# Reading One Face of a Head-Tail Joining Protein: A Minibinder, Edit by Edit

Our target is a head-tail joining family protein from Caulobacteraceae, possibly a single domain of it. Proteins of this family help connect the head and tail of a phage. The binder is a 92-residue minibinder built of helices. Every structure and every outcome here is computed; nothing has been measured in a laboratory.

Target sequence: MAGSGDLSYRLRFEQRGLNDNGDRRGAWAEQFTVWADIDYQRGSETAVGQRIEGKQPASITVMQSPDSKRIAASWRAVRVDTGETFNITSPAVPGRKAGFLNCMGVSGGASG

Starting binder sequence: PSLKEFIIRILRRNPDLRKRFFEAVGEEEKEISIEKAQEMIVVIMMIARYEENPEEPPKEAEKRFRKELKRMSEEEQVEALKEAIEEIRAEQ

Predicted starting complex, target first:
Amino acid sequence: MAGSGDLSYRLRFEQRGLNDNGDRRGAWAEQFTVWADIDYQRGSETAVGQRIEGKQPASITVMQSPDSKRIAASWRAVRVDTGETFNITSPAVPGRKAGFLNCMGVSGGASG
Amino acid sequence: PSLKEFIIRILRRNPDLRKRFFEAVGEEEKEISIEKAQEMIVVIMMIARYEENPEEPPKEAEKRFRKELKRMSEEEQVEALKEAIEEIRAEQ
Repeated sequence: MAGSGDLSYRLRFEQRGLNDNGDRRGAWAEQFTVWADIDYQRGSETAVGQRIEGKQPASITVMQSPDSKRIAASWRAVRVDTGETFNITSPAVPGRKAGFLNCMGVSGGASG
Repeated sequence: PSLKEFIIRILRRNPDLRKRFFEAVGEEEKEISIEKAQEMIVVIMMIARYEENPEEPPKEAEKRFRKELKRMSEEEQVEALKEAIEEIRAEQ
């Protein structure tokens, strides 16, 4: 089947606004909410290190659009159903299948 | 607009998608299968539709588009895709 059936999570992508003085970013502002696939990463040396620190890396796939092309490192993505929040660590780049973009994210562990 | 014209419009606006489509079609003497052609056309339709209704579940949109394509003969679907790609390629 085509890959669109795998986009079953609803993610809200957010970017910090600019503050009046320039150097610090302001409050998180919603940019868009889209369907996404989330592939929780395990088994790489990077993924293992992050899990020891209580972080969960993930690969996020979305349909290509003018909105999703804007996804950038330092944005965040929030799962609408659970509130799980990913810090986006890469820009969105073309994925394996034509018409899809992929970016990387890390959800933080709350516990120490 | 015809299916051909629709595909052309979307590919003109999406250079990275265009490159991927060139690699999939017109590379060899082999004909593209109807299954592959439909997959490529559905991606086009999904991209165009997503701009208008990003909240629609992708699985339902894809299902609807595949039903719409079945109203055209398989030959018409393959020809529309191939002709659109040939026209875009000739513009280079």

The site poses a mixed chemical problem. The target offers greasy surface at L7, V34, W35, M63 and A98, but positive charge lies close by at R10, K69, R96 and K97. It also has a loop, P94 to G99, whose exposed backbone can hydrogen-bond. A binder has to satisfy all three.

The starting binder divides the work. On its helix 2, L17 lies against the target's A98, and R20 hydrogen-bonds to the backbone of G95 and R96. On helix 3, M46, I47 and Y50 cover M63. Then a loop and the start of helix 4, from E55 to E62, run along W35, S4 and G5.

Each mutant is compared with the incumbent, the best design so far, and replaces it only if predicted affinity increases.

## 1. Y50→F

The first mutant carries one edit, Y50→F, on helix 3 of the binder. Predicted affinity stays about the same, and the incumbent stays.

In the incumbent, Y50 lies against the target's V34 and M63, and its side chain hydrogen-bonds to the backbone of W35. F50 keeps only M63. Elsewhere, binder E39 gains a salt bridge with target K97, while N14 loses its hydrogen bond to Q64. Phenylalanine is tyrosine without the hydroxyl, so the lost bond is expected; perhaps the gains elsewhere offset it.

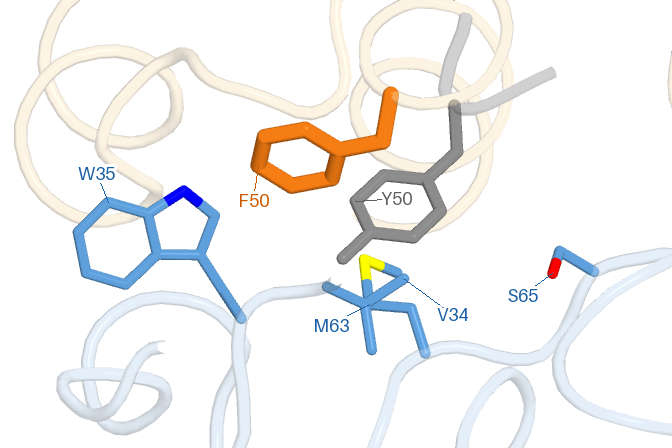
Close-up of Y50→F, with the old side chain in gray, the new one in orange and target residues V34, W35, M63 and S65 in blue. Each close-up shows one of several predicted models, with close polar atoms joined by dashes; some don't hold up in repeat predictions, and the text doesn't count them.

## 2. G26→E

Next comes G26→E, on helix 2. Again there is no clear change in predicted affinity, and the incumbent is kept.

Neither G26 nor E26 has a lasting contact with the target. The differences lie elsewhere: binder E39 pairs with target K97, and E55 no longer rests on R10. An edit this far from the partner might well have little effect, which would fit the result.

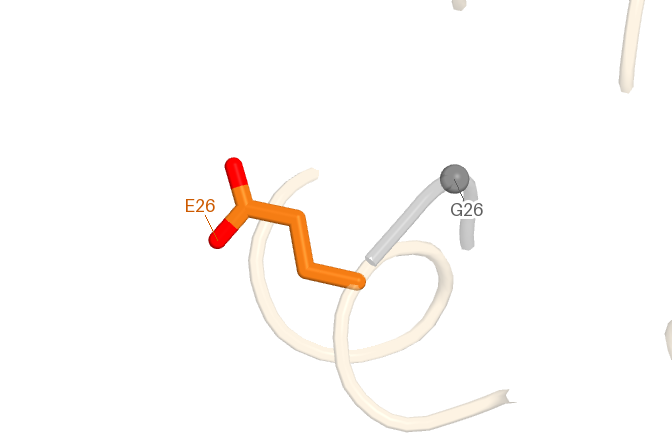
Close-up of G26→E, with the old binder laid onto the new pose and no target residue close enough to be drawn.

## 3. R13→W, L17→V, E56→L

This mutant combines three edits: R13→W on helix 1, L17→V on helix 2 and E56→L in the loop before helix 4. Predicted affinity decreases sharply, so the incumbent holds.

Before the edits, L17 lies against the target's A98, R13 comes near K69, and E56 comes near W35. Afterward the model settles on no reliable pose, so there are no new contacts to compare. Valine is shorter than leucine and may cover A98 less well, but with three edits made together, none can be blamed.

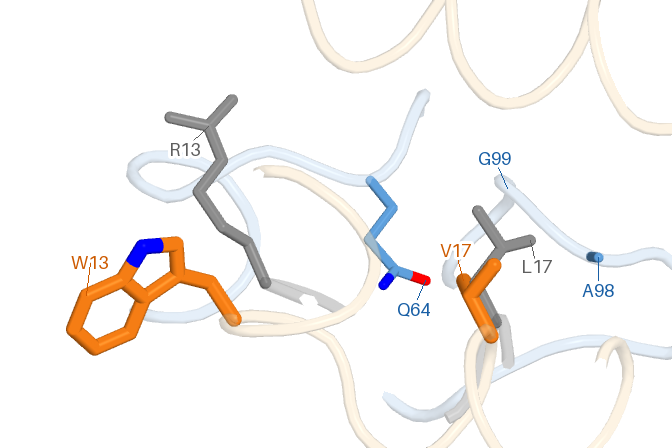
Close-up of L17→V and R13→W, with target residues Q64, A98 and G99.

## 4. L17→E, R20→K, K59→N

Three edits again: L17→E and R20→K on helix 2, and K59→N on helix 4. There is a large decrease in predicted affinity, and the incumbent remains.

In the incumbent, L17 and R20 both rest on the target's A98, R20 also hydrogen-bonds to the backbone of G95 and R96, and K59 lies against G5. The mutant has no dependable pose. L17→E puts a charge where a greasy side chain met an alanine, a plausible cost, though the edits are not separated.

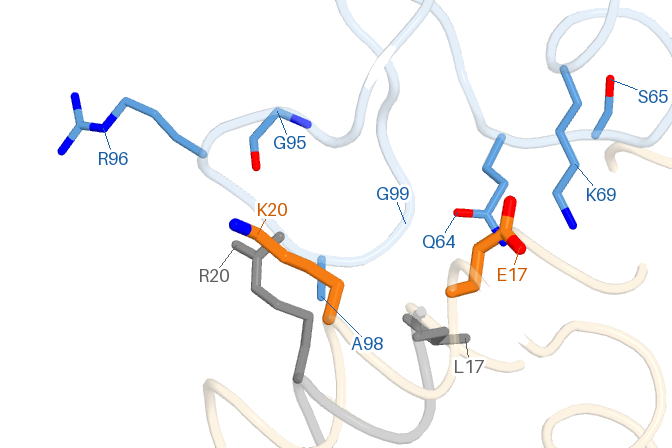
Close-up of R20→K and L17→E, with the mutant laid onto the earlier design's pose and target residues Q64, S65, K69, G95, R96, A98 and G99.

## 5. D16→M, E55→S, E56→Q

Here D16→M sits on helix 2, while E55→S and E56→Q are neighbors in the loop before helix 4. Predicted affinity falls a long way; the incumbent is unchanged.

D16 starts near the target's P94. E55 lies along R10, and its own backbone hydrogen-bonds to W35. E56 is near W35 too. None of this can be traced in the mutant, whose pose is uncertain. All three edits remove a negative charge, and the target is rich in positive charge here, so weaker electrostatic attraction is one possible reason.

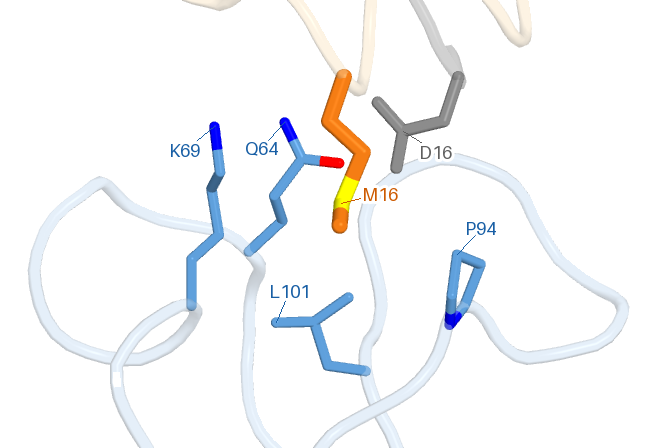
Close-up of D16→M, with target residues Q64, K69, P94 and L101.

## 6. R13→W, E55→Y, P58→V

This mutant carries R13→W on helix 1, E55→Y in the loop and P58→V on helix 4. It too shows a large drop in predicted affinity, and the incumbent stays in place.

P58 is well used in the incumbent, touching the target's S4, L7 and W35. E55 meets R10 and W35, and R13 only comes near K69. No trustworthy pose emerges for the mutant. Valine lacks proline's rigid ring, which may matter at P58, but the three edits share the result.

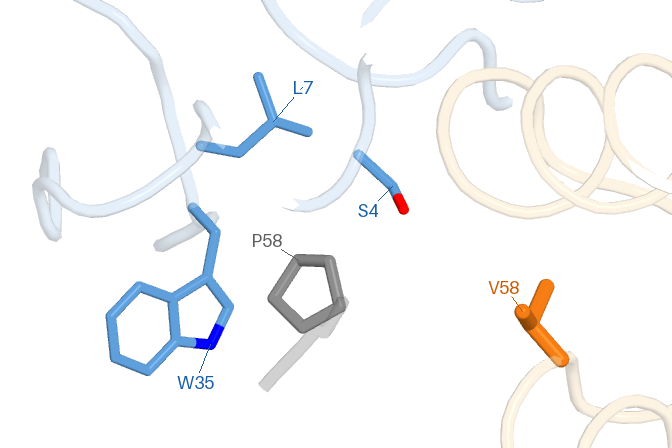
Close-up of P58→V, with the mutant laid onto the earlier design's pose and target residues S4, L7 and W35.

## 7. V43→A

Now a single edit, V43→A, on helix 3. Predicted affinity decreases, plainly but not drastically. The incumbent stays.

V43 sits at the edge of the target's A98 and G99, with only light contact. With A43 the model gives no pose firm enough to read. Alanine is smaller than valine, so it probably leaves this greasy spot less well filled.

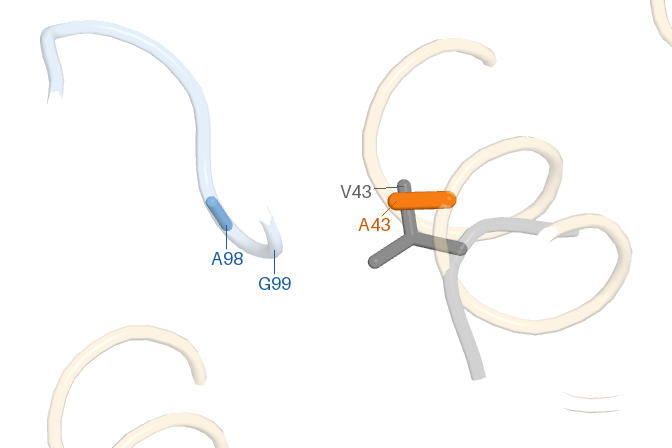
Close-up of V43→A, with target residues A98 and G99.

## 8. E62→F

The edit is E62→F, on helix 4. The result is a plain decrease in predicted affinity, and the incumbent is retained.

E62 hydrogen-bonds to the target's S4. F62 only grazes S4 and F100. Other contacts go as well: Y50 leaves V34, E55 leaves R10 and P58 leaves S4. A phenylalanine side chain cannot hydrogen-bond to S4 as glutamate does, which likely explains part of the loss.

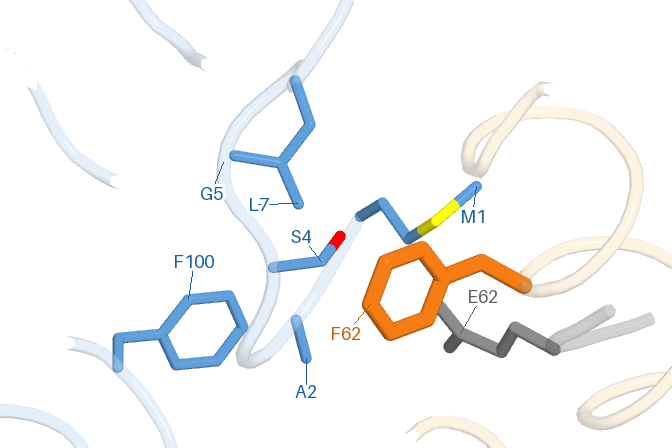
Close-up of E62→F, with target residues M1, A2, S4, G5, L7 and F100.

## 9. V43→Q

We return to helix 3 with V43→Q. Predicted affinity decreases by a plain margin, leaving the incumbent as it was.

The starting point is the same light contact between V43 and the target's A98 and G99, and once more the mutant's pose is not clear enough to show what replaces it. Glutamine is larger than valine but polar, so it is probably a poor match for the methyl group of A98.

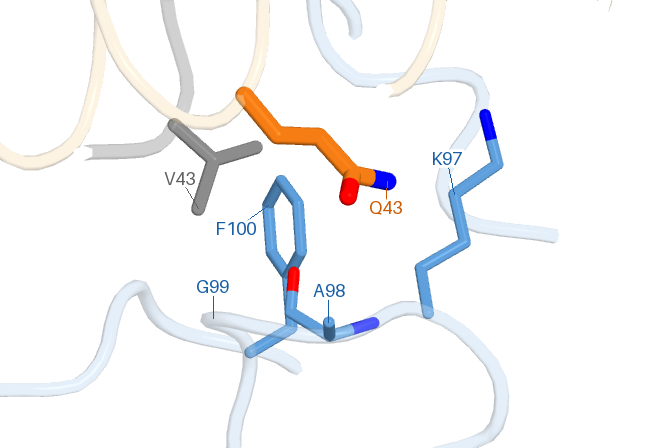
Close-up of V43→Q, with target residues K97, A98, G99 and F100.

## 10. P54→E

P54→E is a single edit in the loop between helices 3 and 4. It brings a large decrease in predicted affinity; the incumbent survives.

P54 comes near the target's R10 and W35 without firm contact. The mutant yields no reliable pose. A glutamate near R10 might look attractive on charge alone, so the cause may lie in the loop: proline is rigid, and losing it could loosen the loop's shape.

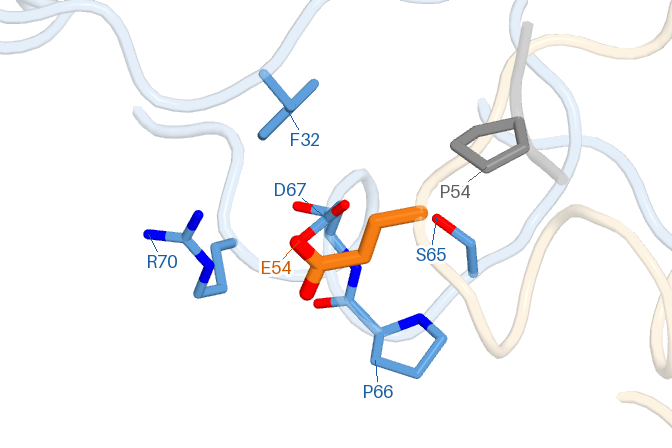
Close-up of P54→E, with the mutant laid onto the earlier design's pose and target residues F32, S65, P66, D67 and R70.

## 11. V25→M, V43→I, Q77→L

This mutant has three edits: V25→M on helix 2, V43→I on helix 3 and Q77→L on helix 5. Predicted affinity increases by a large margin. All three edits are carried forward in a new incumbent.

Positions 25 and 77 have no lasting target contact before or after. At 43, the light touch of valine becomes firm contact between I43 and the target's M1 and A98. Nearby, I47 reaches G99, and N53 both meets V34 and hydrogen-bonds to D67. Y50 gives up V34, and E55 gives up R10. Isoleucine's extra bulk and greasiness suit A98 and M1, a likely contribution, but the edits came together and the gain belongs to the set.

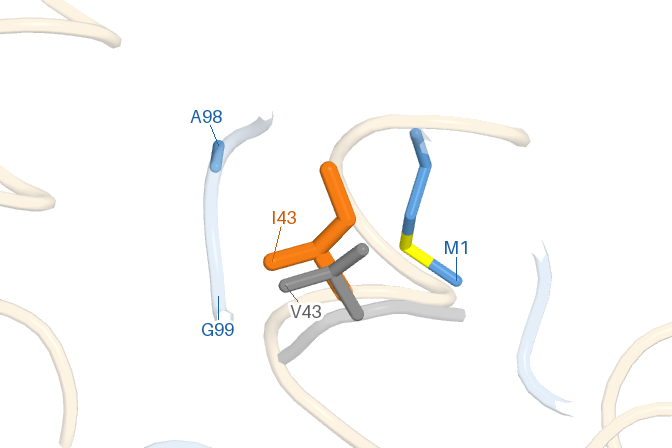
Close-up of V43→I, with target residues M1, A98 and G99.

## 12. E51→K

On the new incumbent we try E51→K, in the loop after helix 3. Predicted affinity decreases greatly, and the edit is dropped.

E51 rests on the target's P66; K51 has no lasting contact. Its surroundings shift too. Y50 moves from M63 to S65 and P66, I47 loses G99, and N53 loses V34. The edit reverses a charge, which may disturb how this loop sits, though the contacts don't prove it.

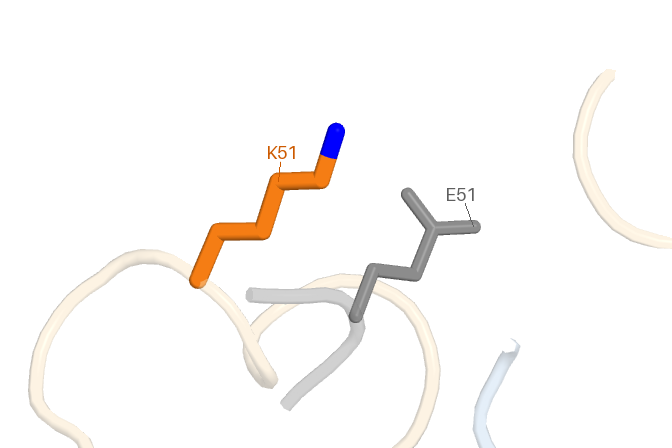
Close-up of E51→K, with the old binder laid onto the new pose and no target residue close enough to be drawn.

## 13. E55→F, P58→I, E62→D

The edits are E55→F in the loop, with P58→I and E62→D on helix 4. Together they give a large decrease in predicted affinity. The incumbent stays.

In this incumbent, E62 hydrogen-bonds to S4 of the target, at both its side chain and its backbone. P58 covers S4, L7 and W35, while the backbone of E55 bonds to W35. The mutant has no settled pose. Aspartate keeps the charge of E62 but is shorter, so it may reach S4 less well; the other two edits could matter as much.

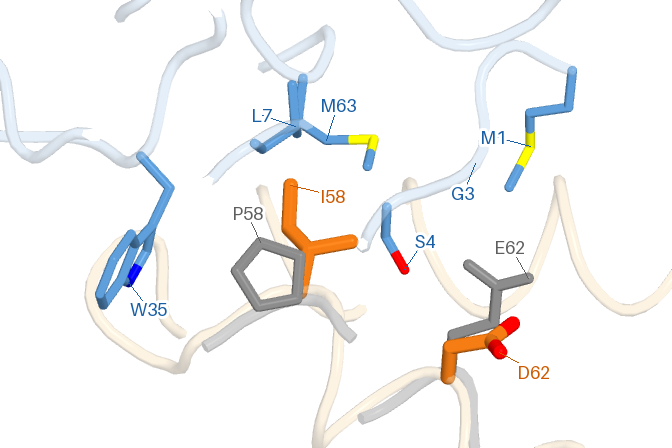
Close-up of E62→D and P58→I, with the mutant laid onto the earlier design's pose and target residues M1, G3, S4, L7, W35 and M63.

## 14. E56→K

One edit, E56→K, in the loop before helix 4. Predicted affinity drops heavily, and the incumbent is kept.

Both E56 and K56 hydrogen-bond to the target's W35 through their own backbone, so that contact survives. Binder D16 even gains a bond to Q64, and Y50 one to the backbone of W35. N53, however, loses both V34 and D67. That may be part of the cost, but the contacts do not account for so large a fall.

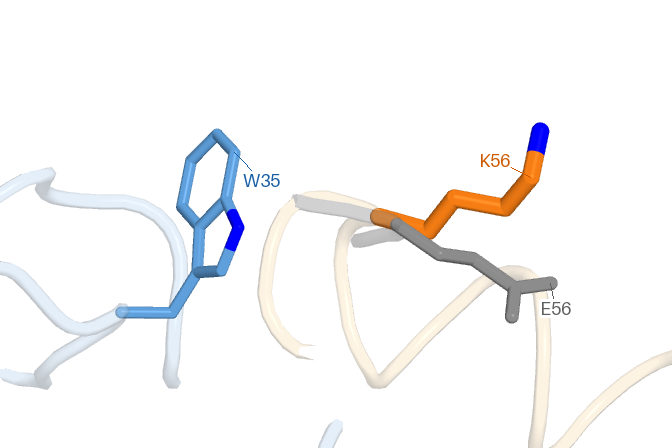
Close-up of E56→K, with target residue W35.

## 15. N14→S, L17→I, E55→R

This mutant joins N14→S in the loop before helix 2, L17→I on helix 2 and E55→R in the loop before helix 4. Predicted affinity is essentially level, and the incumbent stays.

N14 hydrogen-bonds to the target's Q64 and K69, whereas S14 only comes near Q64. I17 makes firmer contact with A98 than L17 did. R55 keeps the backbone bond to W35 but brings a positive charge close to R10. The better greasy contact may balance the weaker polar ones, though the edits cannot be scored separately.

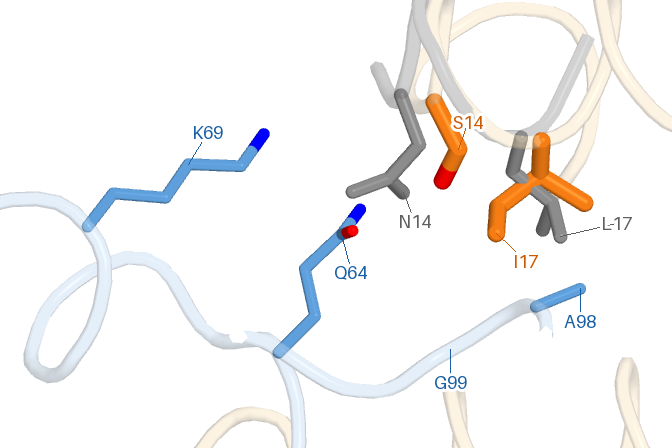
Close-up of L17→I and N14→S, with target residues Q64, K69, A98 and G99.

## 16. I47→V

The edit is I47→V, on helix 3. Predicted affinity increases, plainly though less dramatically than in the last improvement, and this mutant becomes the incumbent.

I47 rests on the target's G99. V47 lies more loosely among M63, Q64 and G99, so its own contacts do not explain the gain. The visible addition is on helix 2, where R20 now also hydrogen-bonds to the backbone of K97. Valine is slightly smaller, and that may let the helices sit better.

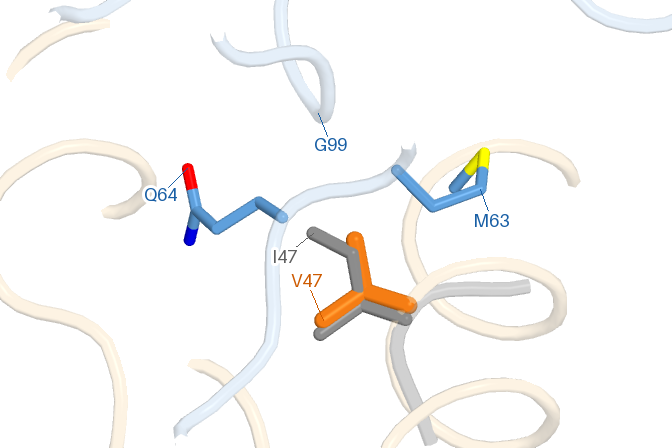
Close-up of I47→V, with target residues M63, Q64 and G99.

## 17. E51→K

E51→K returns, now on the newer incumbent. The outcome is again a large decrease in predicted affinity, and the edit is discarded.

E51 still lies against the target's P66, and this time the mutant has no clear pose at all. The same charge reversal fails in two backgrounds, which suggests that the problem belongs to this position and not to one particular version of the binder.

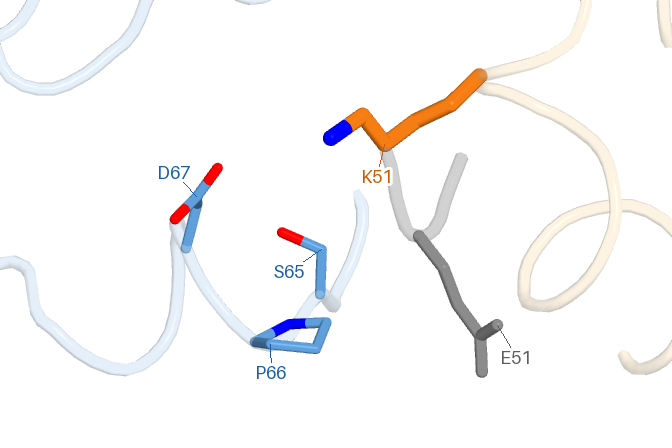
Close-up of E51→K, with the mutant laid onto the earlier design's pose and target residues S65, P66 and D67.

## The design that remains

The overall best is the mutant from trial 16. It differs from the start by V25→M, V43→I, Q77→L and I47→V, and its predicted affinity is far higher.

Final binder sequence: PSLKEFIIRILRRNPDLRKRFFEAMGEEEKEISIEKAQEMIVIIMMVARYEENPEEPPKEAEKRFRKELKRMSEEELVEALKEAIEEIRAEQ

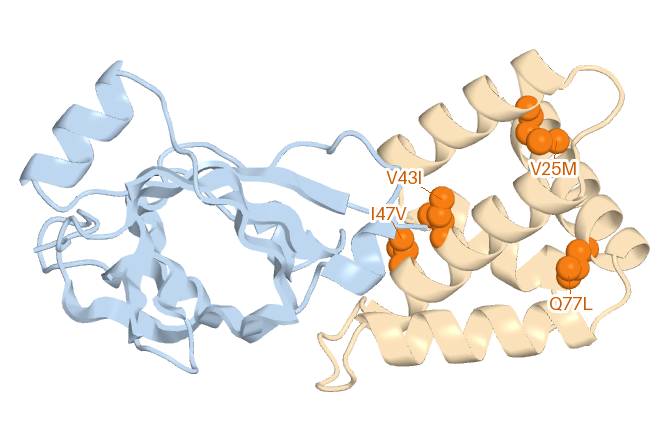
The whole final complex, with the target in pale blue, the binder in pale orange and the side chains that differ from the start as orange spheres.

## What this target wants from a binder

On helix 3, the predictions favor a greasy, branched side chain at 43, facing the target's M1 and A98. Alanine and glutamine both do worse than valine there; isoleucine arrives with the large gain, though in company. At 47, valine is favored over isoleucine. At 50, an aromatic ring over M63 seems to be enough, since losing the hydroxyl changes little.

On helix 2, a greasy residue at 17 suits A98. Isoleucine is tolerated within a set, while valine and glutamate appear only in sets that fail. R20 supplies side-chain hydrogen bonds to the backbone of G95, R96 and K97, and is worth keeping; lysine was tried only in a failing set.

In the loop, keep P54, E51 and E56: glutamate at 54, and lysine at 51 or 56, are each costly on their own. Position 55 is less certain, because arginine passes in one set while serine, tyrosine and phenylalanine sit in failing ones. N53, never edited, meets V34 and D67 in the final design.

On helix 4, P58 covers S4, L7 and W35, and both sets that replace it fail. E62 should stay a glutamate for S4: phenylalanine is worse alone, and aspartate is doubtful.

In short, the predictions favor greasy side chains toward M1, M63 and A98, hydrogen-bonding groups toward S4 and the G95 to K97 backbone, and an undisturbed loop beside W35 and P66.